Arginines and greasy side chains make awkward neighbours: the first favor charged or polar partners, while the second prefer to be shielded from water. This site on a BON domain-containing protein from an unclassified Methylobacterium mixes both around a β-strand, and a binder has to accommodate them together.

The target sequence: MPDTLGSRMDALSERRPSAYRVLLLAKTGAVIGMVRISVQDDDEAIERAKAMVDGHAVELWDGLRFIELFRPVD

The starting nanobody, 120 residues long: EVQLAESGGGLVEPGGSLRLSCAASGRSISGYTLGWGRQAPGKQRELVATIDPGGETEYVDSVKGRFTISRDNAKNTVYLQMNSLKPEDTAVYYCNAFIDIEDEIGDASWGQGTQVTVSS

Modelled complex:
Amino acid sequence: MPDTLGSRMDALSERRPSAYRVLLLAKTGAVIGMVRISVQDDDEAIERAKAMVDGHAVELWDGLRFIELFRPVD
Amino acid sequence: EVQLAESGGGLVEPGGSLRLSCAASGRSISGYTLGWGRQAPGKQRELVATIDPGGETEYVDSVKGRFTISRDNAKNTVYLQMNSLKPEDTAVYYCNAFIDIEDEIGDASWGQGTQVTVSS
Repeated sequence: MPDTLGSRMDALSERRPSAYRVLLLAKTGAVIGMVRISVQDDDEAIERAKAMVDGHAVELWDGLRFIELFRPVD
Repeated sequence: EVQLAESGGGLVEPGGSLRLSCAASGRSISGYTLGWGRQAPGKQRELVATIDPGGETEYVDSVKGRFTISRDNAKNTVYLQMNSLKPEDTAVYYCNAFIDIEDEIGDASWGQGTQVTVSS
């Protein structure tokens, strides 16, 4: 059996940076800040984004993919 | 803080081209990820293209092959070349800039927008 370990045997493979980003919105709708978060999947990203809703709406993105807008409870 | 001003929008026929410019001031853009978003009336804002500080680009599928984002750090300017325009590209286009910091709030700014209308 051909051994492909040599070409892919870089035990140094690093976890690539997360593309998940949370945009913080002012009441006017203006973007007032952004946080990149390191999470593994959409479910984890959603939990992190919901925790950042503190009187401000937030938008959750993965790169250019919009996931969800979370608004503060009235 | 970084201030952003868009220009280059207008009315163009389907199949036409436009080049948007976004002049930044207040700070150098060299450490920022830059992008273009758009928002049509009654629609949610969407990001269509980004370019990171290293020059790596990303596009949504609906504009791939038609739009090209570029940056000129010496002129403190980001561009969007839009070719083969379609009526569904009609929107206000916003330049944006942000610093991508893990688990910390980074600077983020959007411009006031420039109208692009694709109509016969």

All structures and outcomes here come from computation, not experiment. Residues are numbered sequentially along each chain, without an antibody numbering scheme.

In the starting model, the nanobody's CDR3 loop runs along the target strand, making backbone hydrogen bonds to Met34 and Arg36, while its CDR2 and framework residues gather around the target's Leu64. Mutations are always in the nanobody, and each variant is compared with its parent, the best design so far.

## Polar residues at 98, 105 and 108

Is F98S+I105T+A108D likely to hurt the interaction? Yes, binding is predicted to weaken. In the parent, Phe98 rests against the target's Arg21 and Met34, Ile105 against Leu24 and Val35, and Ala108 against Gly33. The variant cannot be placed reliably. Making so much of this face polar may cost hydrophobic contact, though no single mutation can be blamed.

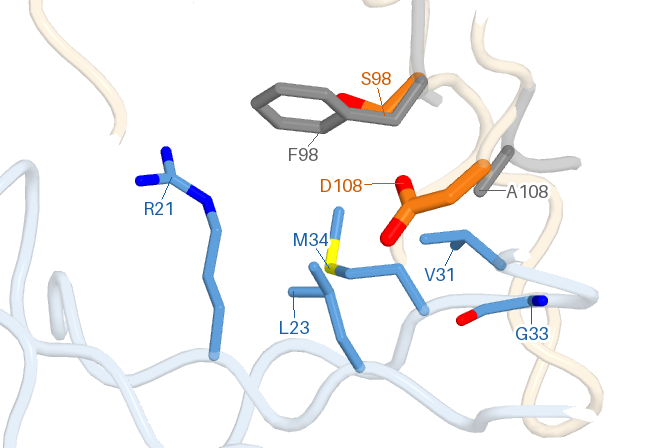
A108D and F98S, overlaid on the parent's pose near target Arg21, Gly33 and Met34, with old side chains gray, new ones orange and target residues blue. Each close-up shows one of several predicted models, with close polar atoms joined by dashes; a bond that most other predictions lack is treated as absent in the text.

## Resizing 99, 102 and 106

What happens to binding with I99F+E102D+G106A? It is expected to decrease. The parent's Ile99 only grazes target Met34, Glu102 reaches Arg36 and Ser38, and Gly106 makes the backbone hydrogen bond to Met34. No dependable pose emerges, but a shorter acid might fall short of its partners, and alanine might crowd the paired backbones.

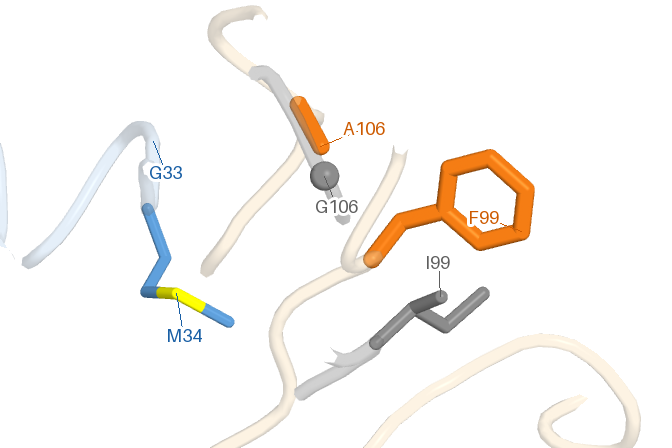
G106A and I99F beside target Gly33 and Met34.

## Tyrosine, glutamate and histidine

Can F98Y+D100E+D103H be regarded as beneficial? No, it is predicted to be detrimental, and the binding geometry becomes uncertain. The parent's Asp100 forms salt bridges with target Arg21 and Arg36, and Asp103 with Arg48. Glutamate keeps the charge at 100, but histidine gives it up at 103, while Tyr98 adds a hydroxyl to a packing ring. Their effects cannot be separated.

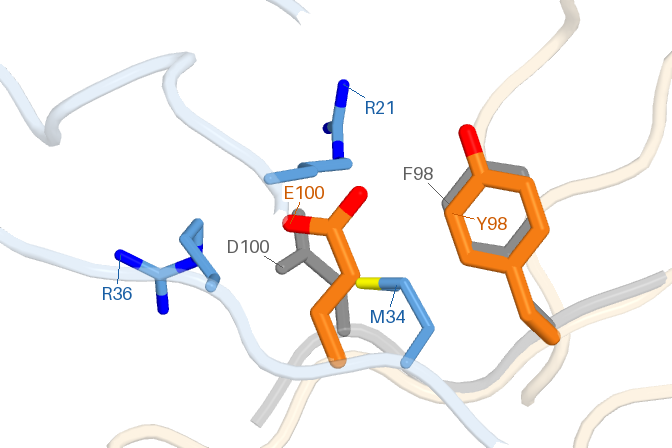
D100E and F98Y, overlaid on the parent's pose near target Arg21, Met34 and Arg36.

## Proline, tryptophan and valine

Is F98P+D100W+G106V an upgrade over the parent? No, it is a computed downgrade, with no trustworthy pose. Proline restricts the backbone at 98, tryptophan removes the acid facing target Arg21 and Arg36, and valine puts a branch where Gly106 lies against Met34. Any of these could disturb the loop.

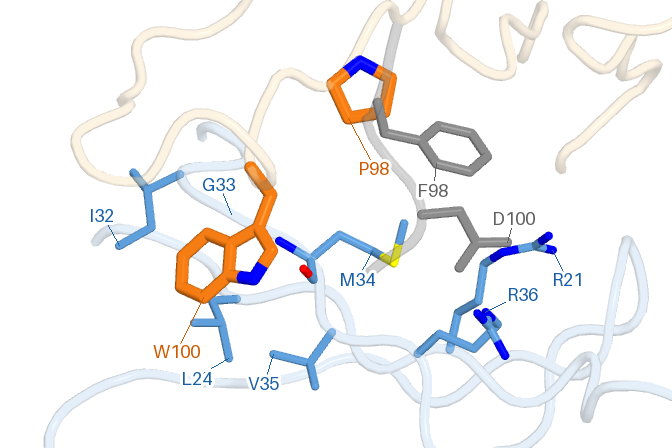
D100W and F98P, overlaid on the parent's pose near target Arg21, Met34 and Arg36.

## Leucine at 101, an amide at 103

Would I101L+D103N harm binding? No, the prediction stays about the same, and the parent is kept. Both positions retain their backbone hydrogen bonds to target Arg36, and Asn103 replaces the salt bridge to Arg48 with a hydrogen bond. Nearby, Glu102 gains packing on Arg36 while Ile105 loses Val35. A negative charge at 103 appears dispensable here.

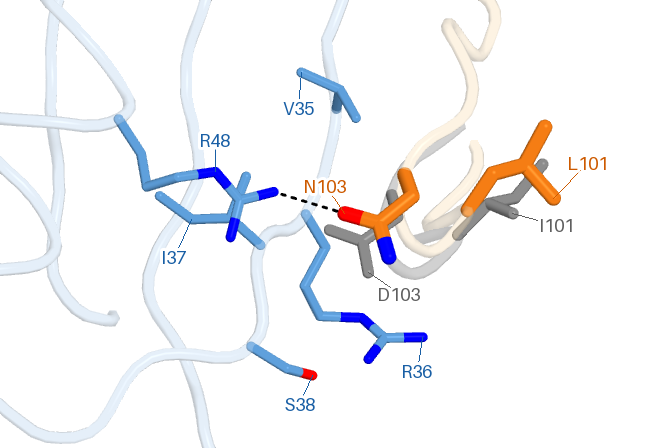
D103N and I101L near target Arg36 and Arg48.

## Positions 100, 101 and 106

Suppose we introduce D100E+I101V+G106H: how does binding respond? The modelled interaction weakens, and the nanobody's placement is unclear. The changes at 100 and 101, both facing target Arg36, are chemically mild. Histidine in place of the tiny Gly106, beside Met34, is the more obvious suspect, although it is not tested alone.

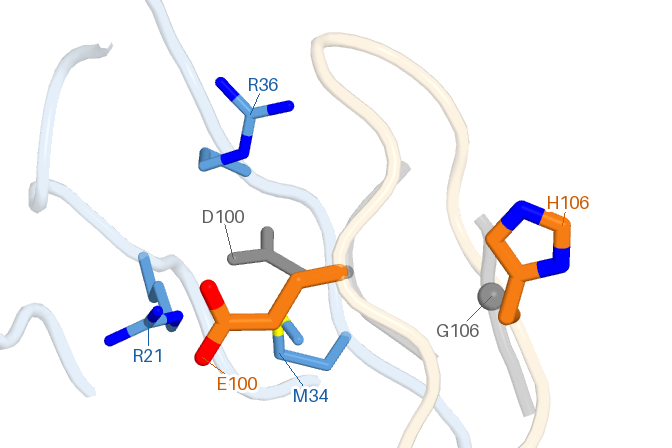
D100E and G106H, overlaid on the parent's pose near target Arg21, Met34 and Arg36.

## Methionine at 98

Does F98M help engage the target? No, it is predicted to be harmful. Phe98 lays a flat, rigid ring against target Arg21 and Met34. Methionine is also hydrophobic but is slimmer and more flexible, and may fill this space less well in the starting loop. There is no reliable pose to check that against.

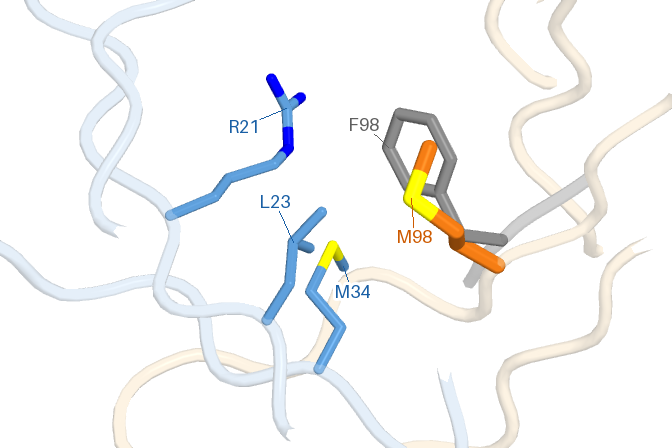
F98M near target Arg21, Leu23 and Met34.

## Lysine at 58, tryptophan at 108

Is E58K+A108W a step up? No, the prediction is a step down, without a settled pose. Glu58 in CDR2 touches target Leu64, and Ala108 sits on Gly33. Lysine reverses a charge near an arginine-rich surface and tryptophan demands far more room, so either could be responsible.

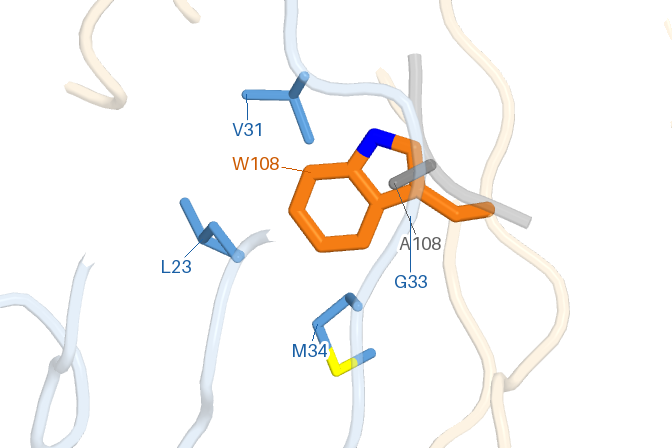
A108W near target Leu23, Val31, Gly33 and Met34.

## Positions 99, 100 and 105

Is I99Q+D100E+I105T likely to damage the interaction? No, it is predicted to help, and this variant becomes the parent. Gln99 remains marginal to the interface. The longer Glu100 keeps the salt bridges to target Arg21 and Arg36, while Thr105 touches Leu24 and Gly33 instead of Leu24 and Val35.

Other contacts shift too. Glu58 gains a salt bridge to target Arg16, Phe98 moves from Arg21 to Leu23, and Glu102 trades its Arg36 salt bridge for a hydrogen bond to the Ser38 backbone. The credit belongs to the combination; D100E and I105T have both appeared in losing variants with other partners.

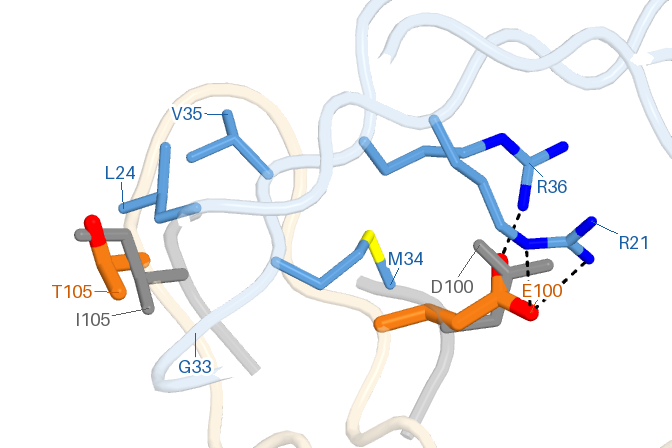
D100E and I105T near target Arg21, Leu24, Gly33 and Arg36.

## Tyrosine at 108

What does A108Y do to binding? It lowers predicted binding and leaves the pose unresolved. Alanine needs little space over target Gly33. A tyrosine needs much more, and with the nanobody's Phe98 now lying on nearby Leu23, the two rings may compete for it.

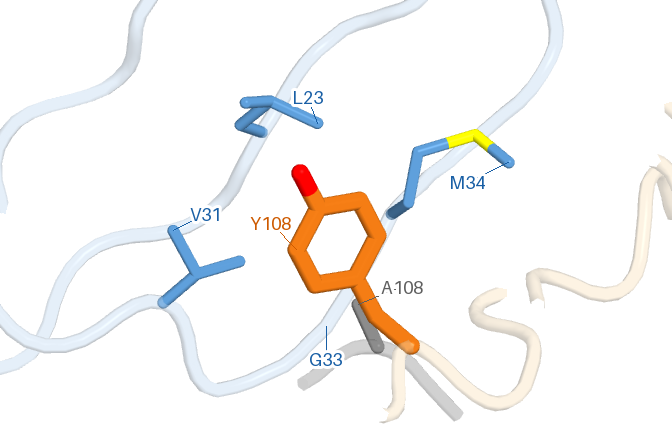
A108Y near target Leu23, Val31, Gly33 and Met34.

## Methionine at 98 with arginine at 101

Can F98M+I101R be counted as beneficial? Yes, predicted binding improves, and both mutations carry forward. Met98 packs against target Arg21 and Met34, giving up the phenylalanine's contact with Leu23. Arg101 keeps the backbone hydrogen bond to Arg36, Glu102 gains packing there, and Thr105 eases off Leu24.

F98M alone set the starting design back, so the difference presumably lies in Arg101, the mutations inherited since then, or both. The contacts show no particular job for the arginine side chain.

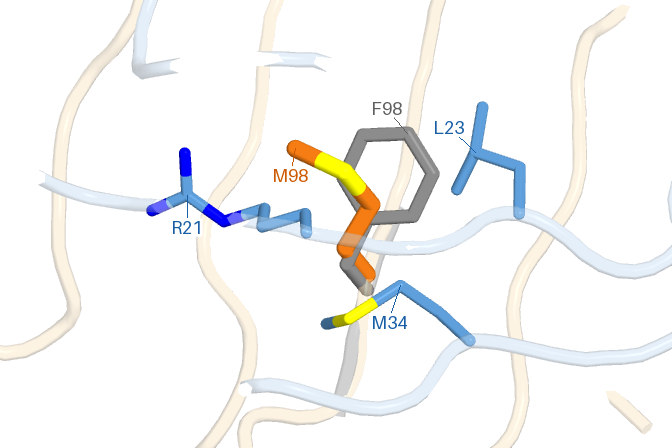
F98M near target Arg21, Leu23 and Met34.

## Larger residues at 50 and 106

Is T50M+G106Y an improvement on the new parent? No, it is a large predicted setback, with no credible pose. Thr50 in CDR2 touches target Leu64, and Gly106 pairs with the Met34 backbone. Every variant replacing this glycine has fared worse, suggesting a tight space, though each also carries other mutations.

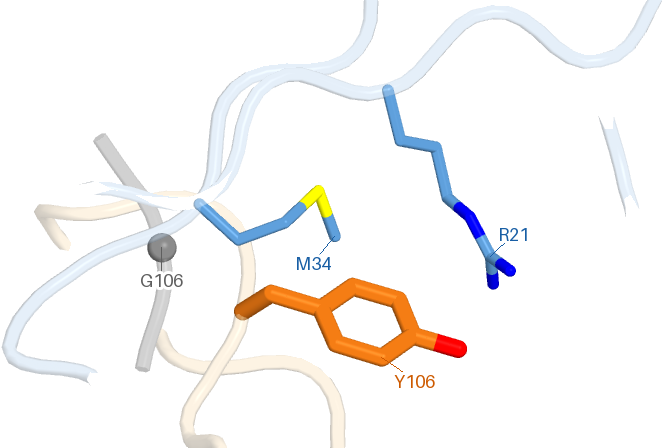
G106Y near target Arg21 and Met34.

## Glutamine at 98

Should M98Q be expected to hurt? Yes, computed binding falls sharply, and the complex is no longer well defined. Glutamine is close to methionine in size but ends in a polar amide. That suggests the spot against target Met34 and Arg21 calls for a nonpolar side chain.

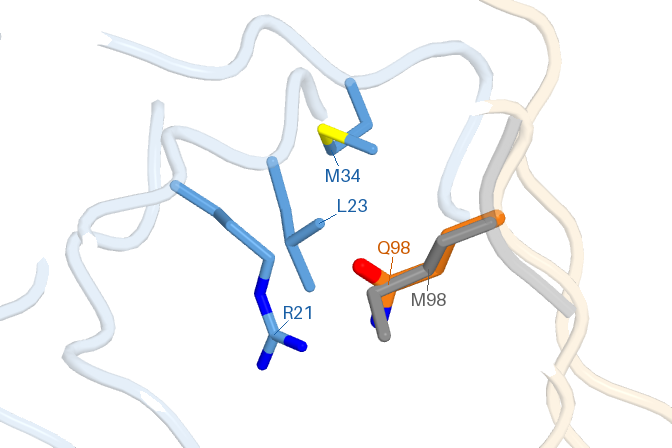
M98Q near target Arg21, Leu23 and Met34.

## Phenylalanine at 98, valine at 101

If we make M98F+R101V, where does binding go? Steeply down in the prediction, with the pose in doubt. The ring returns beside target Met34, and a β-branched residue takes over the position bonded to Arg36. An earlier parent accommodated Phe98 with Ile101, so the contacts do not readily explain a drop this large.

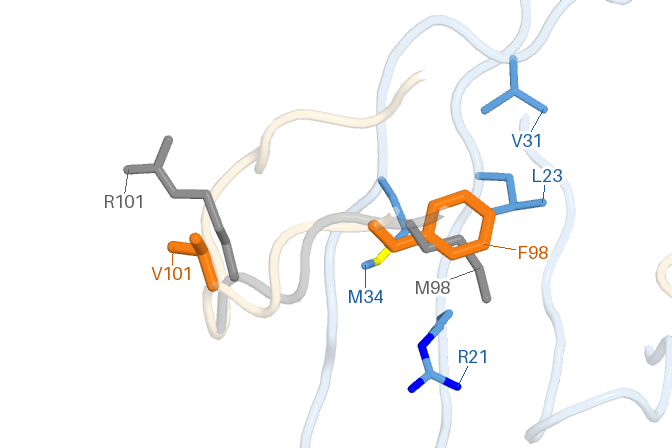
M98F and R101V with target Arg21, Leu23, Val31 and Met34.

## Isoleucine at 105

Is T105I good for target engagement? No, it is modelled as detrimental. Thr105 only brushes the target, whereas isoleucine packs against Leu24 and Val35. This single mutation shows that threonine is preferred in this parent, though the contacts do not say why. More hydrophobic contact does not guarantee a better design.

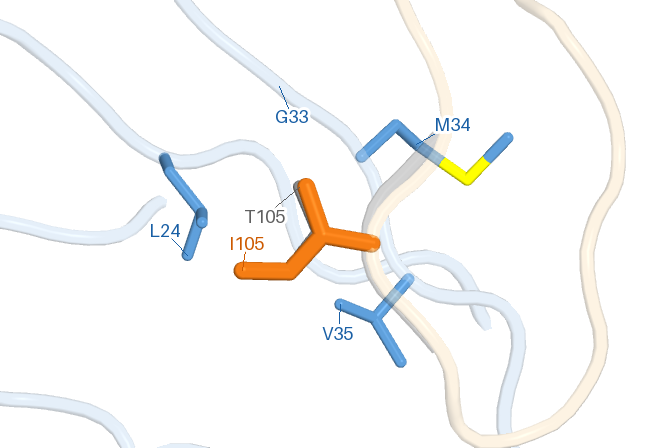
T105I near target Leu24, Gly33, Met34 and Val35.

## Changes across the three loops

Is T33V+E58N+E104I an upgrade? No, it is a major predicted downgrade, and no convincing pose is found. The nanobody's Thr33, in CDR1, just skims target Arg21, and Glu104 skims Met34 and Val35. Glu58 has a clearer role, touching Leu64 and forming a salt bridge with Arg16. Losing that bridge is a plausible cause, as is making two lightly engaged polar positions greasy.

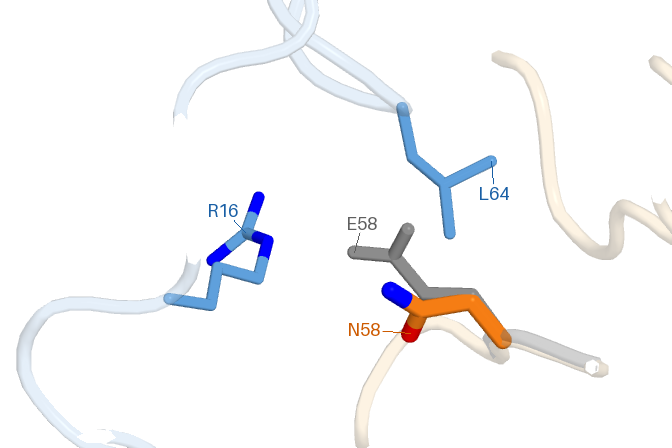
E58N, overlaid on the parent's pose near target Arg16 and Leu64.

## Positions 101, 103 and 105

Is R101I+D103E+T105Y likely to weaken the interaction? Yes, the predicted loss is large, and the model cannot place the nanobody with confidence. Isoleucine returns opposite target Arg36, the acid facing Arg48 lengthens, and a bulky ring replaces Thr105. Crowding at 105 would fit the preference for threonine over isoleucine, but the other mutations may contribute.

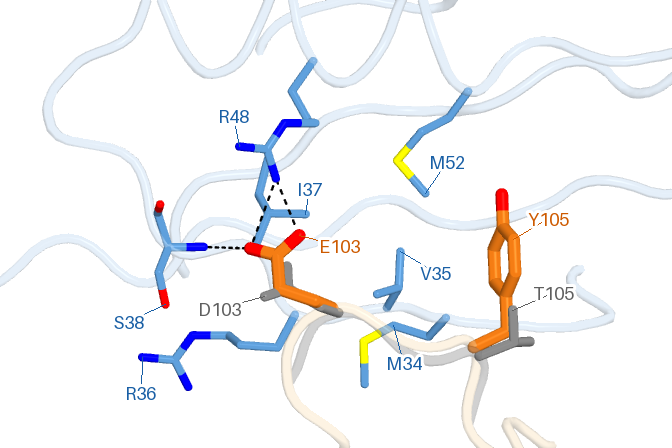
T105Y and D103E near target Val35, Arg36 and Arg48.

## Tyrosine at 108 on the current parent

What happens if A108Y is introduced now? Predicted binding rises substantially, and the mutation is kept. Alanine touches only target Gly33 and Met34, while tyrosine also covers Leu23 and Val31. Glu58 adds contact with target Gly63 and a hydrogen bond to the Leu64 backbone, and Glu102 reaches Ile37. In exchange, the nanobody's Leu47 loses Trp61, Thr50 loses Leu64, and Trp110 loses Val31.

This parent differs only by F98M+I101R from the one in which A108Y fared worse. A reasonable inference is that Met98 leaves Leu23 free for the tyrosine, though Arg101 could also matter. A rejected mutation can deserve another look once its neighbours change.

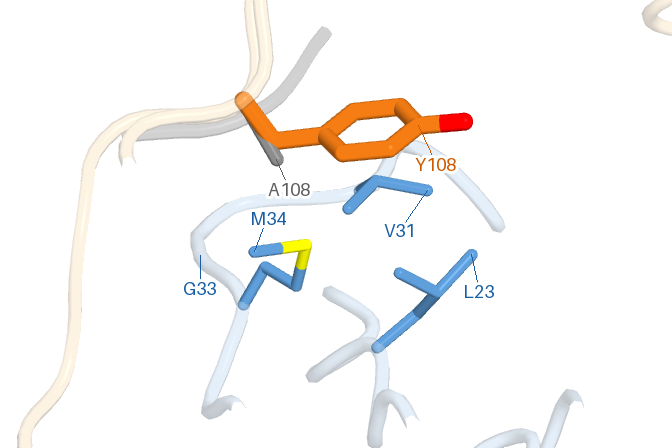
A108Y with target Leu23, Val31, Gly33 and Met34.

## What this target wants

The best design carries F98M+I99Q+D100E+I101R+I105T+A108Y. It has a confidently modelled interface and is predicted to bind far better than the start.

Its sequence: EVQLAESGGGLVEPGGSLRLSCAASGRSISGYTLGWGRQAPGKQRELVATIDPGGETEYVDSVKGRFTISRDNAKNTVYLQMNSLKPEDTAVYYCNAMQEREDETGDYSWGQGTQVTVSS

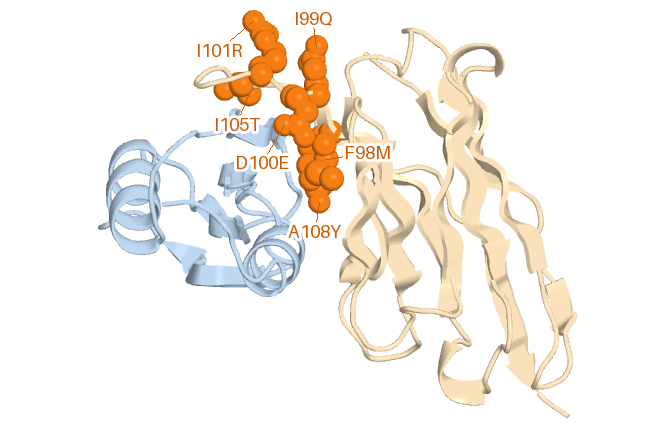
The final complex, with the target pale blue, the nanobody pale orange and side chains that differ from the start as orange spheres.

The predictions favor a CDR3 that pairs with the target strand, using the backbone at 101 and 103 to hold Arg36 and a glycine at 106 to hold Met34. Around that pairing, they favor an acid at 100 between target Arg21 and Arg36, Glu102 beside Ser38, and aspartate at 103 facing Arg48, where asparagine also seems tolerated. Outside CDR3, Leu47, Glu58 and Val60 gather around target Leu64.

On the target's hydrophobic patch, the preferred combination is a flexible, nonpolar Met98 against Met34 and Arg21, an aromatic Tyr108 across Leu23, Val31 and Gly33, and a small Thr105. The predictions argue against a polar residue at 98, extra bulk at 105, and a large ring at 108 while 98 is still phenylalanine. Replacing Gly106 or Glu58 also looks risky, although that evidence comes only from combined mutations.